The target, a bacterial phosphocarrier protein: MESRVSFLSTKMLTKEVTIINKLGLHARASAKLTRLANQFQSEVWLTRNGRKVNAKSIMGVMTLAANKGSIIEIEVAGIDEFEALQALTTLINDHFGEGE

The starting binder, a nanobody: QVQLQESGGGLVQPGSSLRLSCAASGFTFSSHYMHWVRQAPGKGPEWVSIISKGGGPTNYATSVKGRFSISRDNPSKTLYLQMNSLRPEDSAVYYCARTAPVRLDDGIYYHEIDYRGQGTQVTVSS

A model of the two together, with the target as the first chain:
């Protein structure tokens, strides 16, 4: 455990998540994701179907066109990468606060 | 069978640029995150940079950020490190390294080095 924490602090984490809100990554959800990603020092990238975008750019996120059911890969790199990944995962799994 | 062959090192003056190459074979290059690592005489290994399998996301050690640029060409199975504004403290053997994903809890992965090449020497000296 101790060596895993030391090893993980400097490189990159990845996680696959599924978009579960009804409207997917439409303009409002994309703005929420982008605003949250910008609160962290880590770089955050999203990939869908081989298309990779910067999560800190709303125009980038919009180009993913990720509908409900889409699987995206989150890649996070930086000093606060665990916090960033956890926050983004929570937002997505909470349907971007949309209730559905 | 996995082979990583670095090249492009040499002796240069401070402020110079060098481009390192790494030719990969024996595995599906495009499926792996790749690193550069360096080791100066009498010191432990120092991580330099990582690049994702698709070539988009990258990360760098603070000591090289803004001066070094990692890139890859998946069709030619080649990894690169462009090194600009070289300093004497950049002198080291530079290694190309392949990763394998290691699964943490909750489906999170980090990318751990499982092979590296023989290295190429970079010496920056006035």
């Amino acid at each position: 455990m101790e060596s895993r924490v030391s090893f993980l602090s400097t490189k990159m984490l990845t996680k696959e998540v599924t978009i579960i809100n009804k409207l997917g990554l439409h303009a409002r959800a994309s703005a929420k994701l982008t605003r949250l990603a910008n609160q962290f020092q880590s770089e955050v990238w999203l990939t869908r179907n081989g298309r990779k975008v910067n999560a800190k750019s709303i125009m980038g996120v919009m180009t993913l066109a990720a509908n409900k059911g889409s699987i995206i890969e989150i890649e996070v790199a930086g000093i606060d990468e665990f916090e960033a990944l956890q926050a983004l995962t929570t937002l997505i799994n909470d349907h971007f606060g949309e209730g559905e | 069978q996995v082979q990583l062959q670095e090249s492009g090192g040499g002796l240069v003056q401070p402020g110079s640029s060098l481009r390192l190459s790494c030719a990969a074979s024996g595995f599906t290059f495009s499926s792996h995150y790749m690193h550069w690592v360096r080791q100066a005489p009498g010191k432990g290994p120092e991580w330099v940079s990582i690049i994702s399998k698709g070539g988009g996301p990258t990360n760098y050690a603070t000591s090289v950020k803004g001066r070094f640029s990692i890139s890859r060409d998946n069709p030619s199975k080649t990894l690169y490190l462009q090194m600009n504004s070289l300093r004497p403290e950049d002198s080291a053997v530079y290694y190309c390294a392949r990763t394998a994903p290691v699964r943490l809890d909750d489906g999170i992965y980090y990318h751990e080095i499982d092979y590296r090449g023989q290295g190429t020497q970079v010496t920056v000296s006035s």

The site centres on the target's K11 to K15 segment and the nearby strand residues W45, K52 and E75. The binder's CDR2 loop covers target M12 and W45, its Y33 in CDR1 hydrogen-bonds to target E75, and its CDR3 runs along target L13, T14 and K15. Numbering is sequential along each chain, without an antibody scheme.

Every structure and binding outcome here comes from computation, with nothing measured. Each candidate applies edits to the best binder so far, called the incumbent.

## Candidate 1

G to D at position 54 and Y to Q at position 110: keep or toss? Keep; predicted binding improves, and both edits enter the incumbent. Glycine only grazes target K52, whereas the negatively charged aspartate forms a salt bridge with it. Position 110 trades target L8 for L13. The charge pair is a plausible source of the gain, though either edit could contribute.

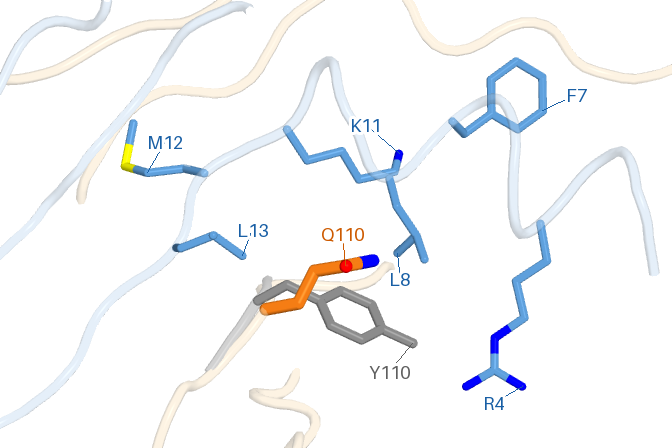
Y to Q at position 110 near target L8 and L13, with the old side chain gray, the new one orange and target residues blue. Only one of the repeated predictions is pictured each time, with dashes for its possible hydrogen bonds; the text counts only contacts that most of the models share.

## Candidate 2

Would you regret ordering D to G at position 54, P to V at position 57 and A to T at position 100? Probably; predicted binding gets far worse, and no reliable pose emerges. The edits remove the aspartate that pairs with target K52 and the proline that rests against target M12, W45, K52 and E75. Either loss could matter, while position 100 has no steady contact to lose.

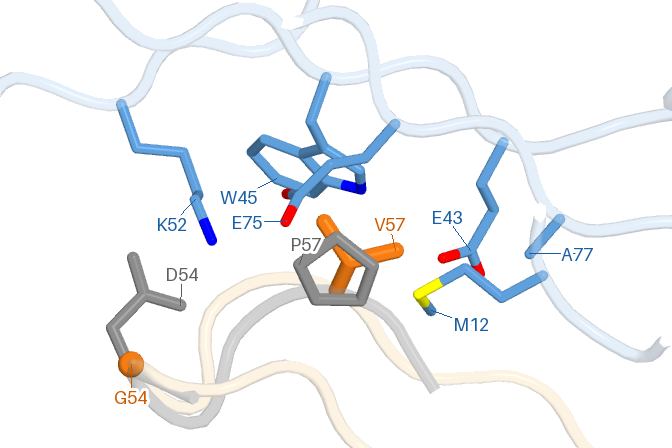
P to V at position 57 and D to G at position 54, beside target M12, W45 and K52.

## Candidate 3

If built, would I to L at position 50, D to S at position 54 and N to S at position 59 beat the incumbent? Probably not; it is predicted to fall short. L50 still lies against target M12, but the pose shifts. S54 has no charge to pair with target K52, and S59 loses asparagine's hydrogen bonds to the backbone of target T10 and K11, perhaps because it is too short.

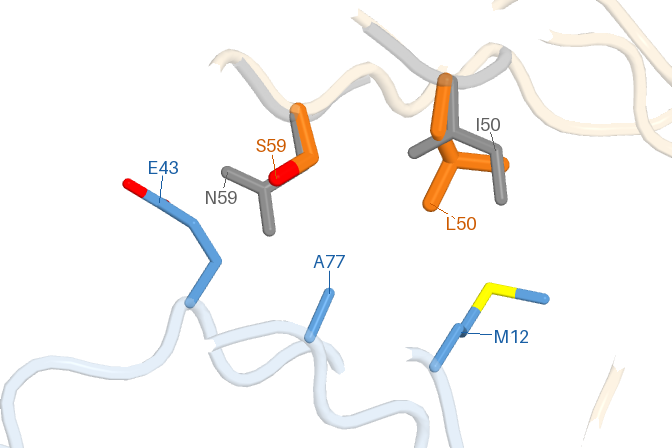
N to S at position 59 and I to L at position 50 near target M12, E43 and A77, with the old binder laid onto the new pose.

## Candidate 4

Are P to G at position 57, I to L at position 108 and Q to P at position 110 bad news? Yes, predicted binding suffers badly. With no dependable pose, only the old contacts offer clues. Glycine gives up the ring that meets target M12 and W45, while the other edits may disturb CDR3 where it lies on target L13.

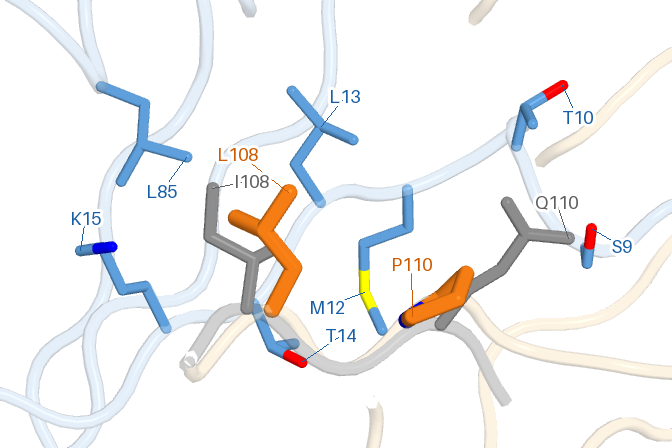
I to L at position 108 and Q to P at position 110, beside target L13, K15 and L85.

## Candidate 5

Is G to V at position 56 likely to strengthen binding? Yes, the prediction improves, and V56 joins the incumbent. Glycine has no steady contact here, but valine sets its hydrophobic side chain against target W45, and its backbone hydrogen-bonds to target K52.

The neighbours adjust too. Binder S52 gains a hydrogen bond to target E75, binder P57 trades target K52 for E43 and A77, and binder I108 leaves target K15. This lone edit earns the credit, probably by covering the tryptophan and settling CDR2.

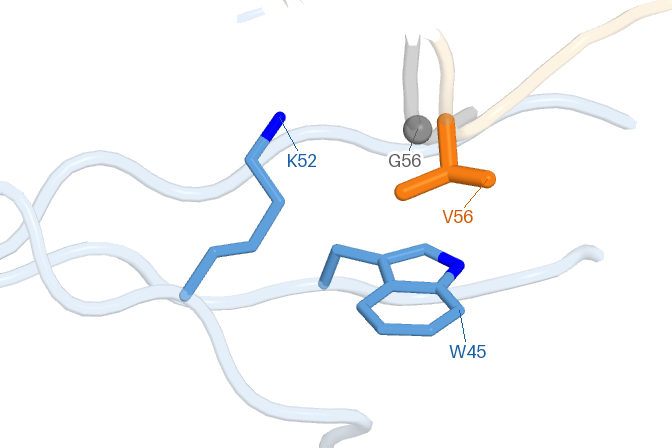
G to V at position 56, beside target W45 and K52.

## Candidate 6

Y to W at position 33, Y to H at position 109 and I to M at position 113: keep or toss? Toss; modelled binding worsens sharply. Tryptophan still touches target M12 but lacks tyrosine's hydroxyl, and in the shifted pose neither it nor binder S52 hydrogen-bonds to target E75. That looks costly, although the other edits may share the blame. H109 keeps the backbone bond to target T14, and M113 reaches target L8.

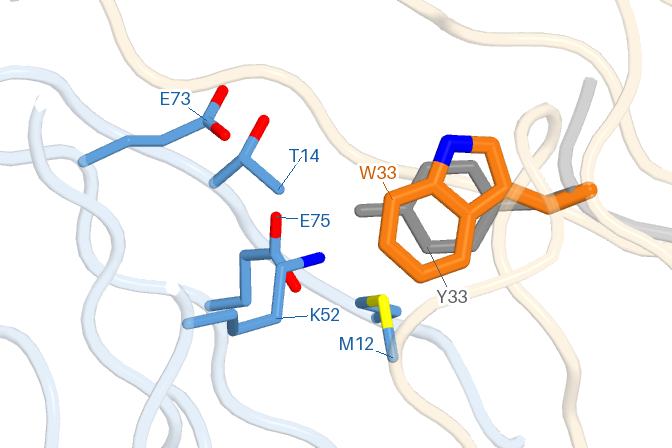
Y to W at position 33, beside target M12, T14 and E75.

## Candidate 7

Would P to N at position 57 with I to T at position 113 be an order to regret? Probably; expected binding is much weaker. Asparagine hydrogen-bonds to target W45 and E75, yet gives up proline's contact with target E43 and A77. The bonds from binder S52 to target E75 and binder V56 to target K52 also disappear, while position 113 loses only glancing contacts. New hydrogen bonds apparently need not repay a disturbed fit.

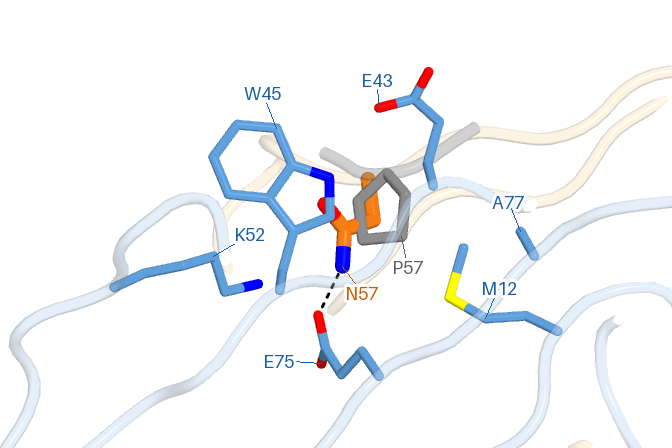
P to N at position 57, among target M12, W45 and E75.

## Candidate 8

Would a binder built with S to Y at position 52 and I to S at position 108 outdo the incumbent? Probably not; the prediction falls far short and yields no trustworthy pose. The binder's small S52 hydrogen-bonds to target K52 and E75 in a space where tyrosine may not fit. Serine at 108, meanwhile, removes the hydrophobic bulk that covers target L13 and L85.

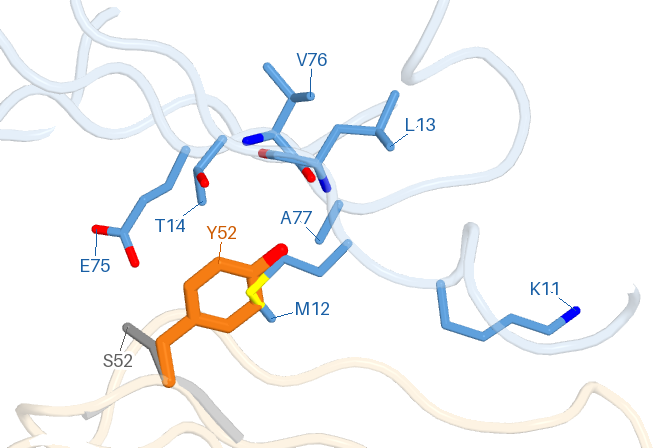
S to Y at position 52 near target M12, T14 and E75, with the variant laid onto the earlier design's pose.

## Candidate 9

Frankly, do Y to V at position 33, S to N at position 52 and I to Y at position 113 spell trouble? Yes, computed binding drops steeply. V33 keeps target M12 but loses T14 and E75, and N52 bonds to target E75 but not K52. Y113 finds target F7, but in the shifted pose binder W47 and I50 leave target K11. Contacts at the edge seem a poor trade for those at the centre.

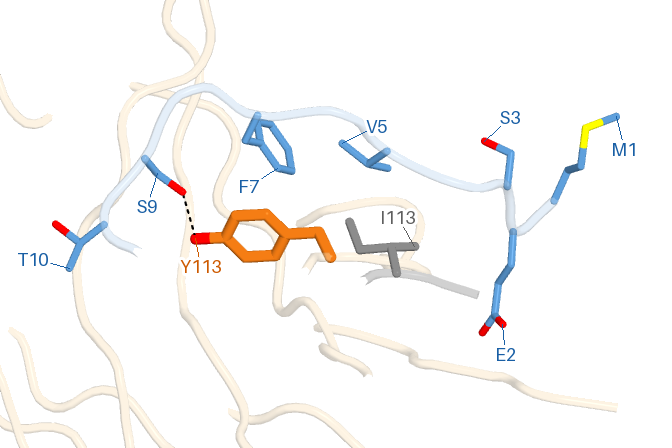
I to Y at position 113, near target S3, V5 and F7.

## Candidate 10

Are N to Q at position 59 and I to L at position 108 likely to tighten binding? No, they are predicted to weaken it. The longer glutamine bonds to target E81 and the T10 backbone in place of the K11 backbone. Leucine leaves target L13 and L85 for K15. Both edits are chemically conservative, yet both change partners, which suggests that length and branching matter here.

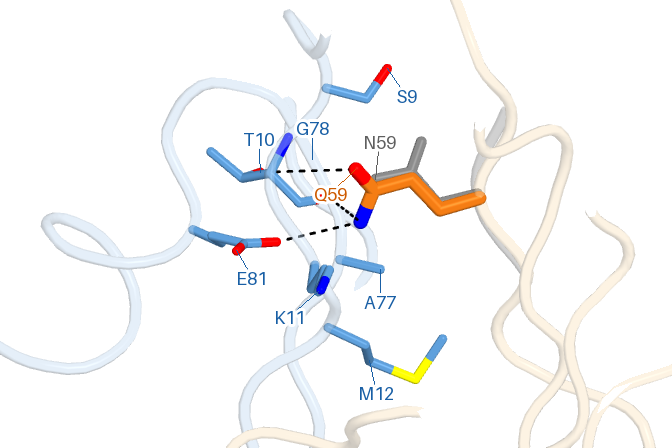
N to Q at position 59, beside target T10, K11 and E81.

## Candidate 11

P to F at position 57 and E to Y at position 112: keep or toss? Toss; predicted binding is far poorer, with no convincing pose. Proline nestles among target M12, E43, W45, E75 and A77, where phenylalanine may be too large. Tyrosine at 112 also removes the charge behind a salt bridge to target R4, so the two effects cannot be separated.

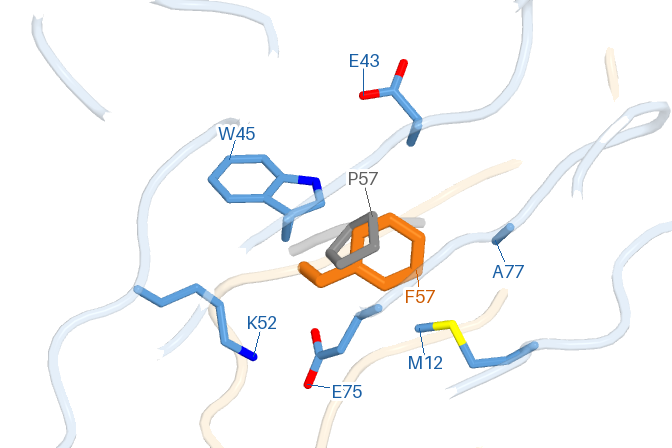
P to F at position 57, among target M12, E43, W45 and E75.

## Candidate 12

Would you be sorry to order N to E at position 59, G to Y at position 107 and I to L at position 108? Probably; modelled binding gets worse. Y107 gains side-chain contact and a backbone hydrogen bond with target E16. However, glutamate cannot donate a hydrogen bond as asparagine does, and the link to the target's K11 backbone goes. Leucine again leaves target L13 and L85, and these losses appear to outweigh the gain.

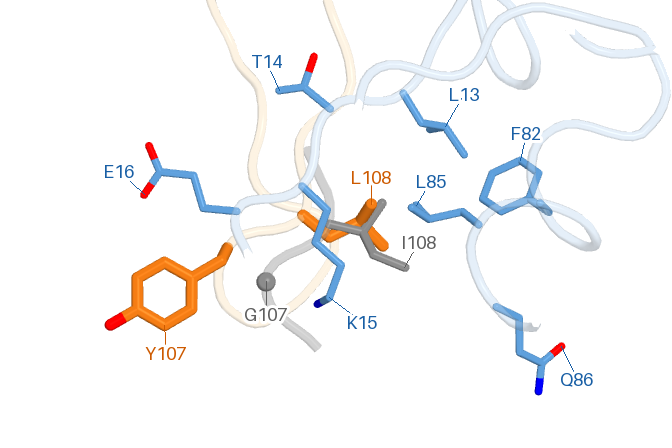
I to L at position 108 and G to Y at position 107, near target L13, K15, E16 and L85.

## Candidate 13

If built, would S to D at position 31, T to A at position 99 and Q to N at position 110 beat the incumbent? Most likely, yes; predicted binding improves, and all three edits carry forward. Positions 31 and 99 have no steady target contact before or after, and position 110, by now resting on target T10, stays there. The contacts do not explain this gain.

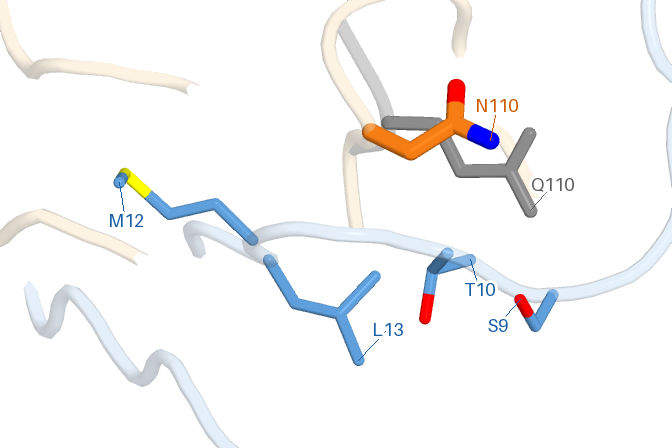
Q to N at position 110, beside target T10 and L13.

## Candidate 14

Are S to N at position 52, N to T at position 59 and H to Y at position 111 bad news? Yes, predicted binding suffers greatly. Yet the hydrogen bonds survive: N52 to target K52 and E75, T59 to the target's K11 backbone, and Y111 to target T14. Some close contact is lost, including position 52 with target M12 and binder Y33 with target T14, but that hardly explains so large a fall.

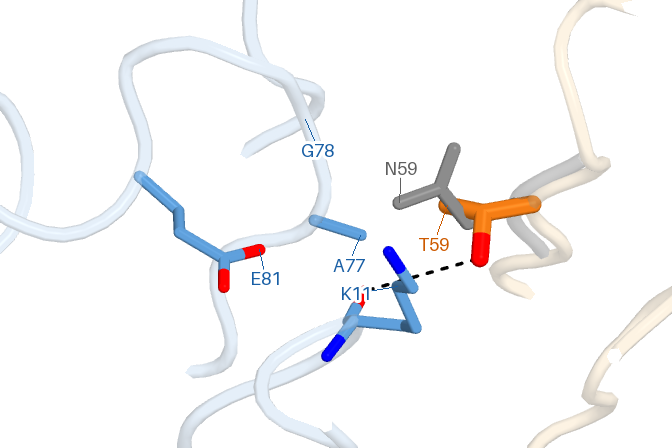
N to T at position 59, beside target K11 and A77.

## Candidate 15

Are Y to W at position 33, V to L at position 56 and E to L at position 112 likely to strengthen binding? No, they are expected to weaken it severely. L56 keeps valine's contacts, and L112 meets target S9. W33 touches target M12, T14 and E75, but as in candidate 6, binder positions 33 and 52 both lose their hydrogen bonds to that glutamate. The repetition casts suspicion on tryptophan without isolating it.

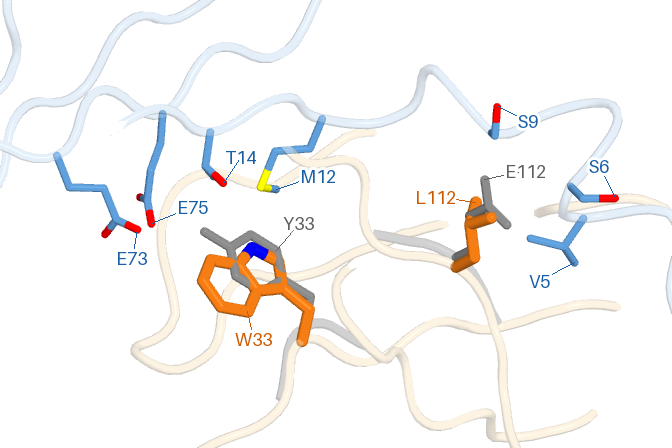
Y to W at position 33 and E to L at position 112, near target S9, M12, T14 and E75.

## Candidate 16

V to L at position 56, R to K at position 103 and Y to P at position 109: keep or toss? Toss; computed binding is much worse. L56 again holds target W45 and K52, and position 103 has no steady contact either way. P109 touches target T14 but loses the backbone-to-backbone hydrogen bond with it. Proline has no backbone NH and restricts the chain's shape, making it the likeliest culprit.

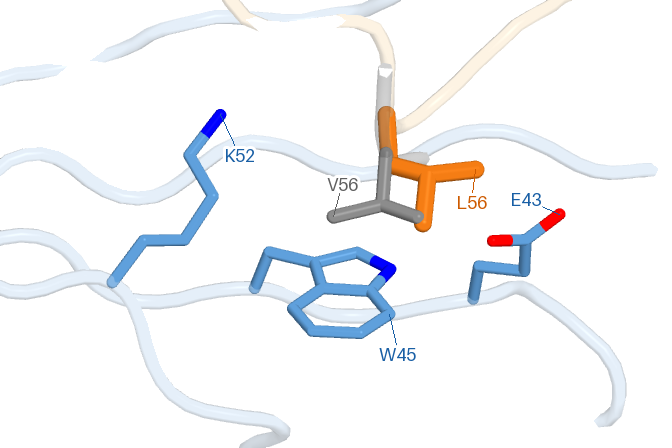
V to L at position 56, beside target E43, W45 and K52.

## The final design

The best design overall is candidate 13: QVQLQESGGGLVQPGSSLRLSCAASGFTFSDHYMHWVRQAPGKGPEWVSIISKDGVPTNYATSVKGRFSISRDNPSKTLYLQMNSLRPEDSAVYYCARAAPVRLDDGIYNHEIDYRGQGTQVTVSS

It differs from the start by D31, D54, V56, A99 and N110. Its predicted binding is far better, and its interface is modelled with confidence.

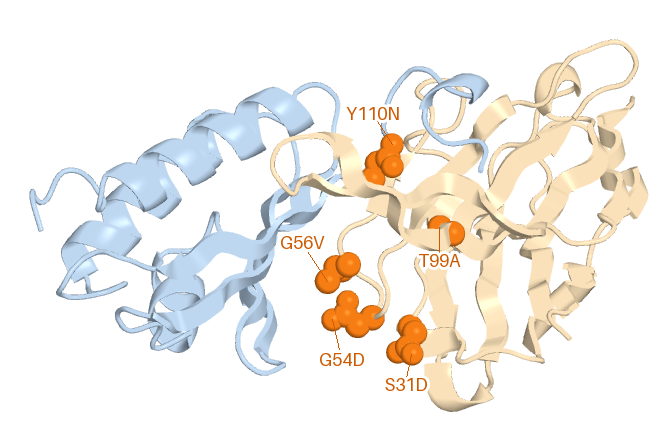
The whole final complex, with the target pale blue, the binder pale orange and side chains that differ from the start as orange spheres.

## What the target favors

The predictions favor a closely fitted CDR2: a small hydrogen-bonding serine at 52, an aspartate at 54 facing target K52, a hydrophobic valine at 56 against target W45, a compact proline at 57, and an asparagine at 59 reaching the target's K11 backbone. Only the valine is tested alone, so the other preferences are inferred from grouped edits.

Elsewhere in the binder, they favor tyrosine at 33 to bond with target E75, isoleucine at 108 to cover target L13 and L85, and a backbone at 109 free to pair with target T14. They argue against bulk at 52, replacing Y33 or P57, leucine at 108, proline at 109, and new contacts at the rim that come at the expense of those around target M12, T14 and E75.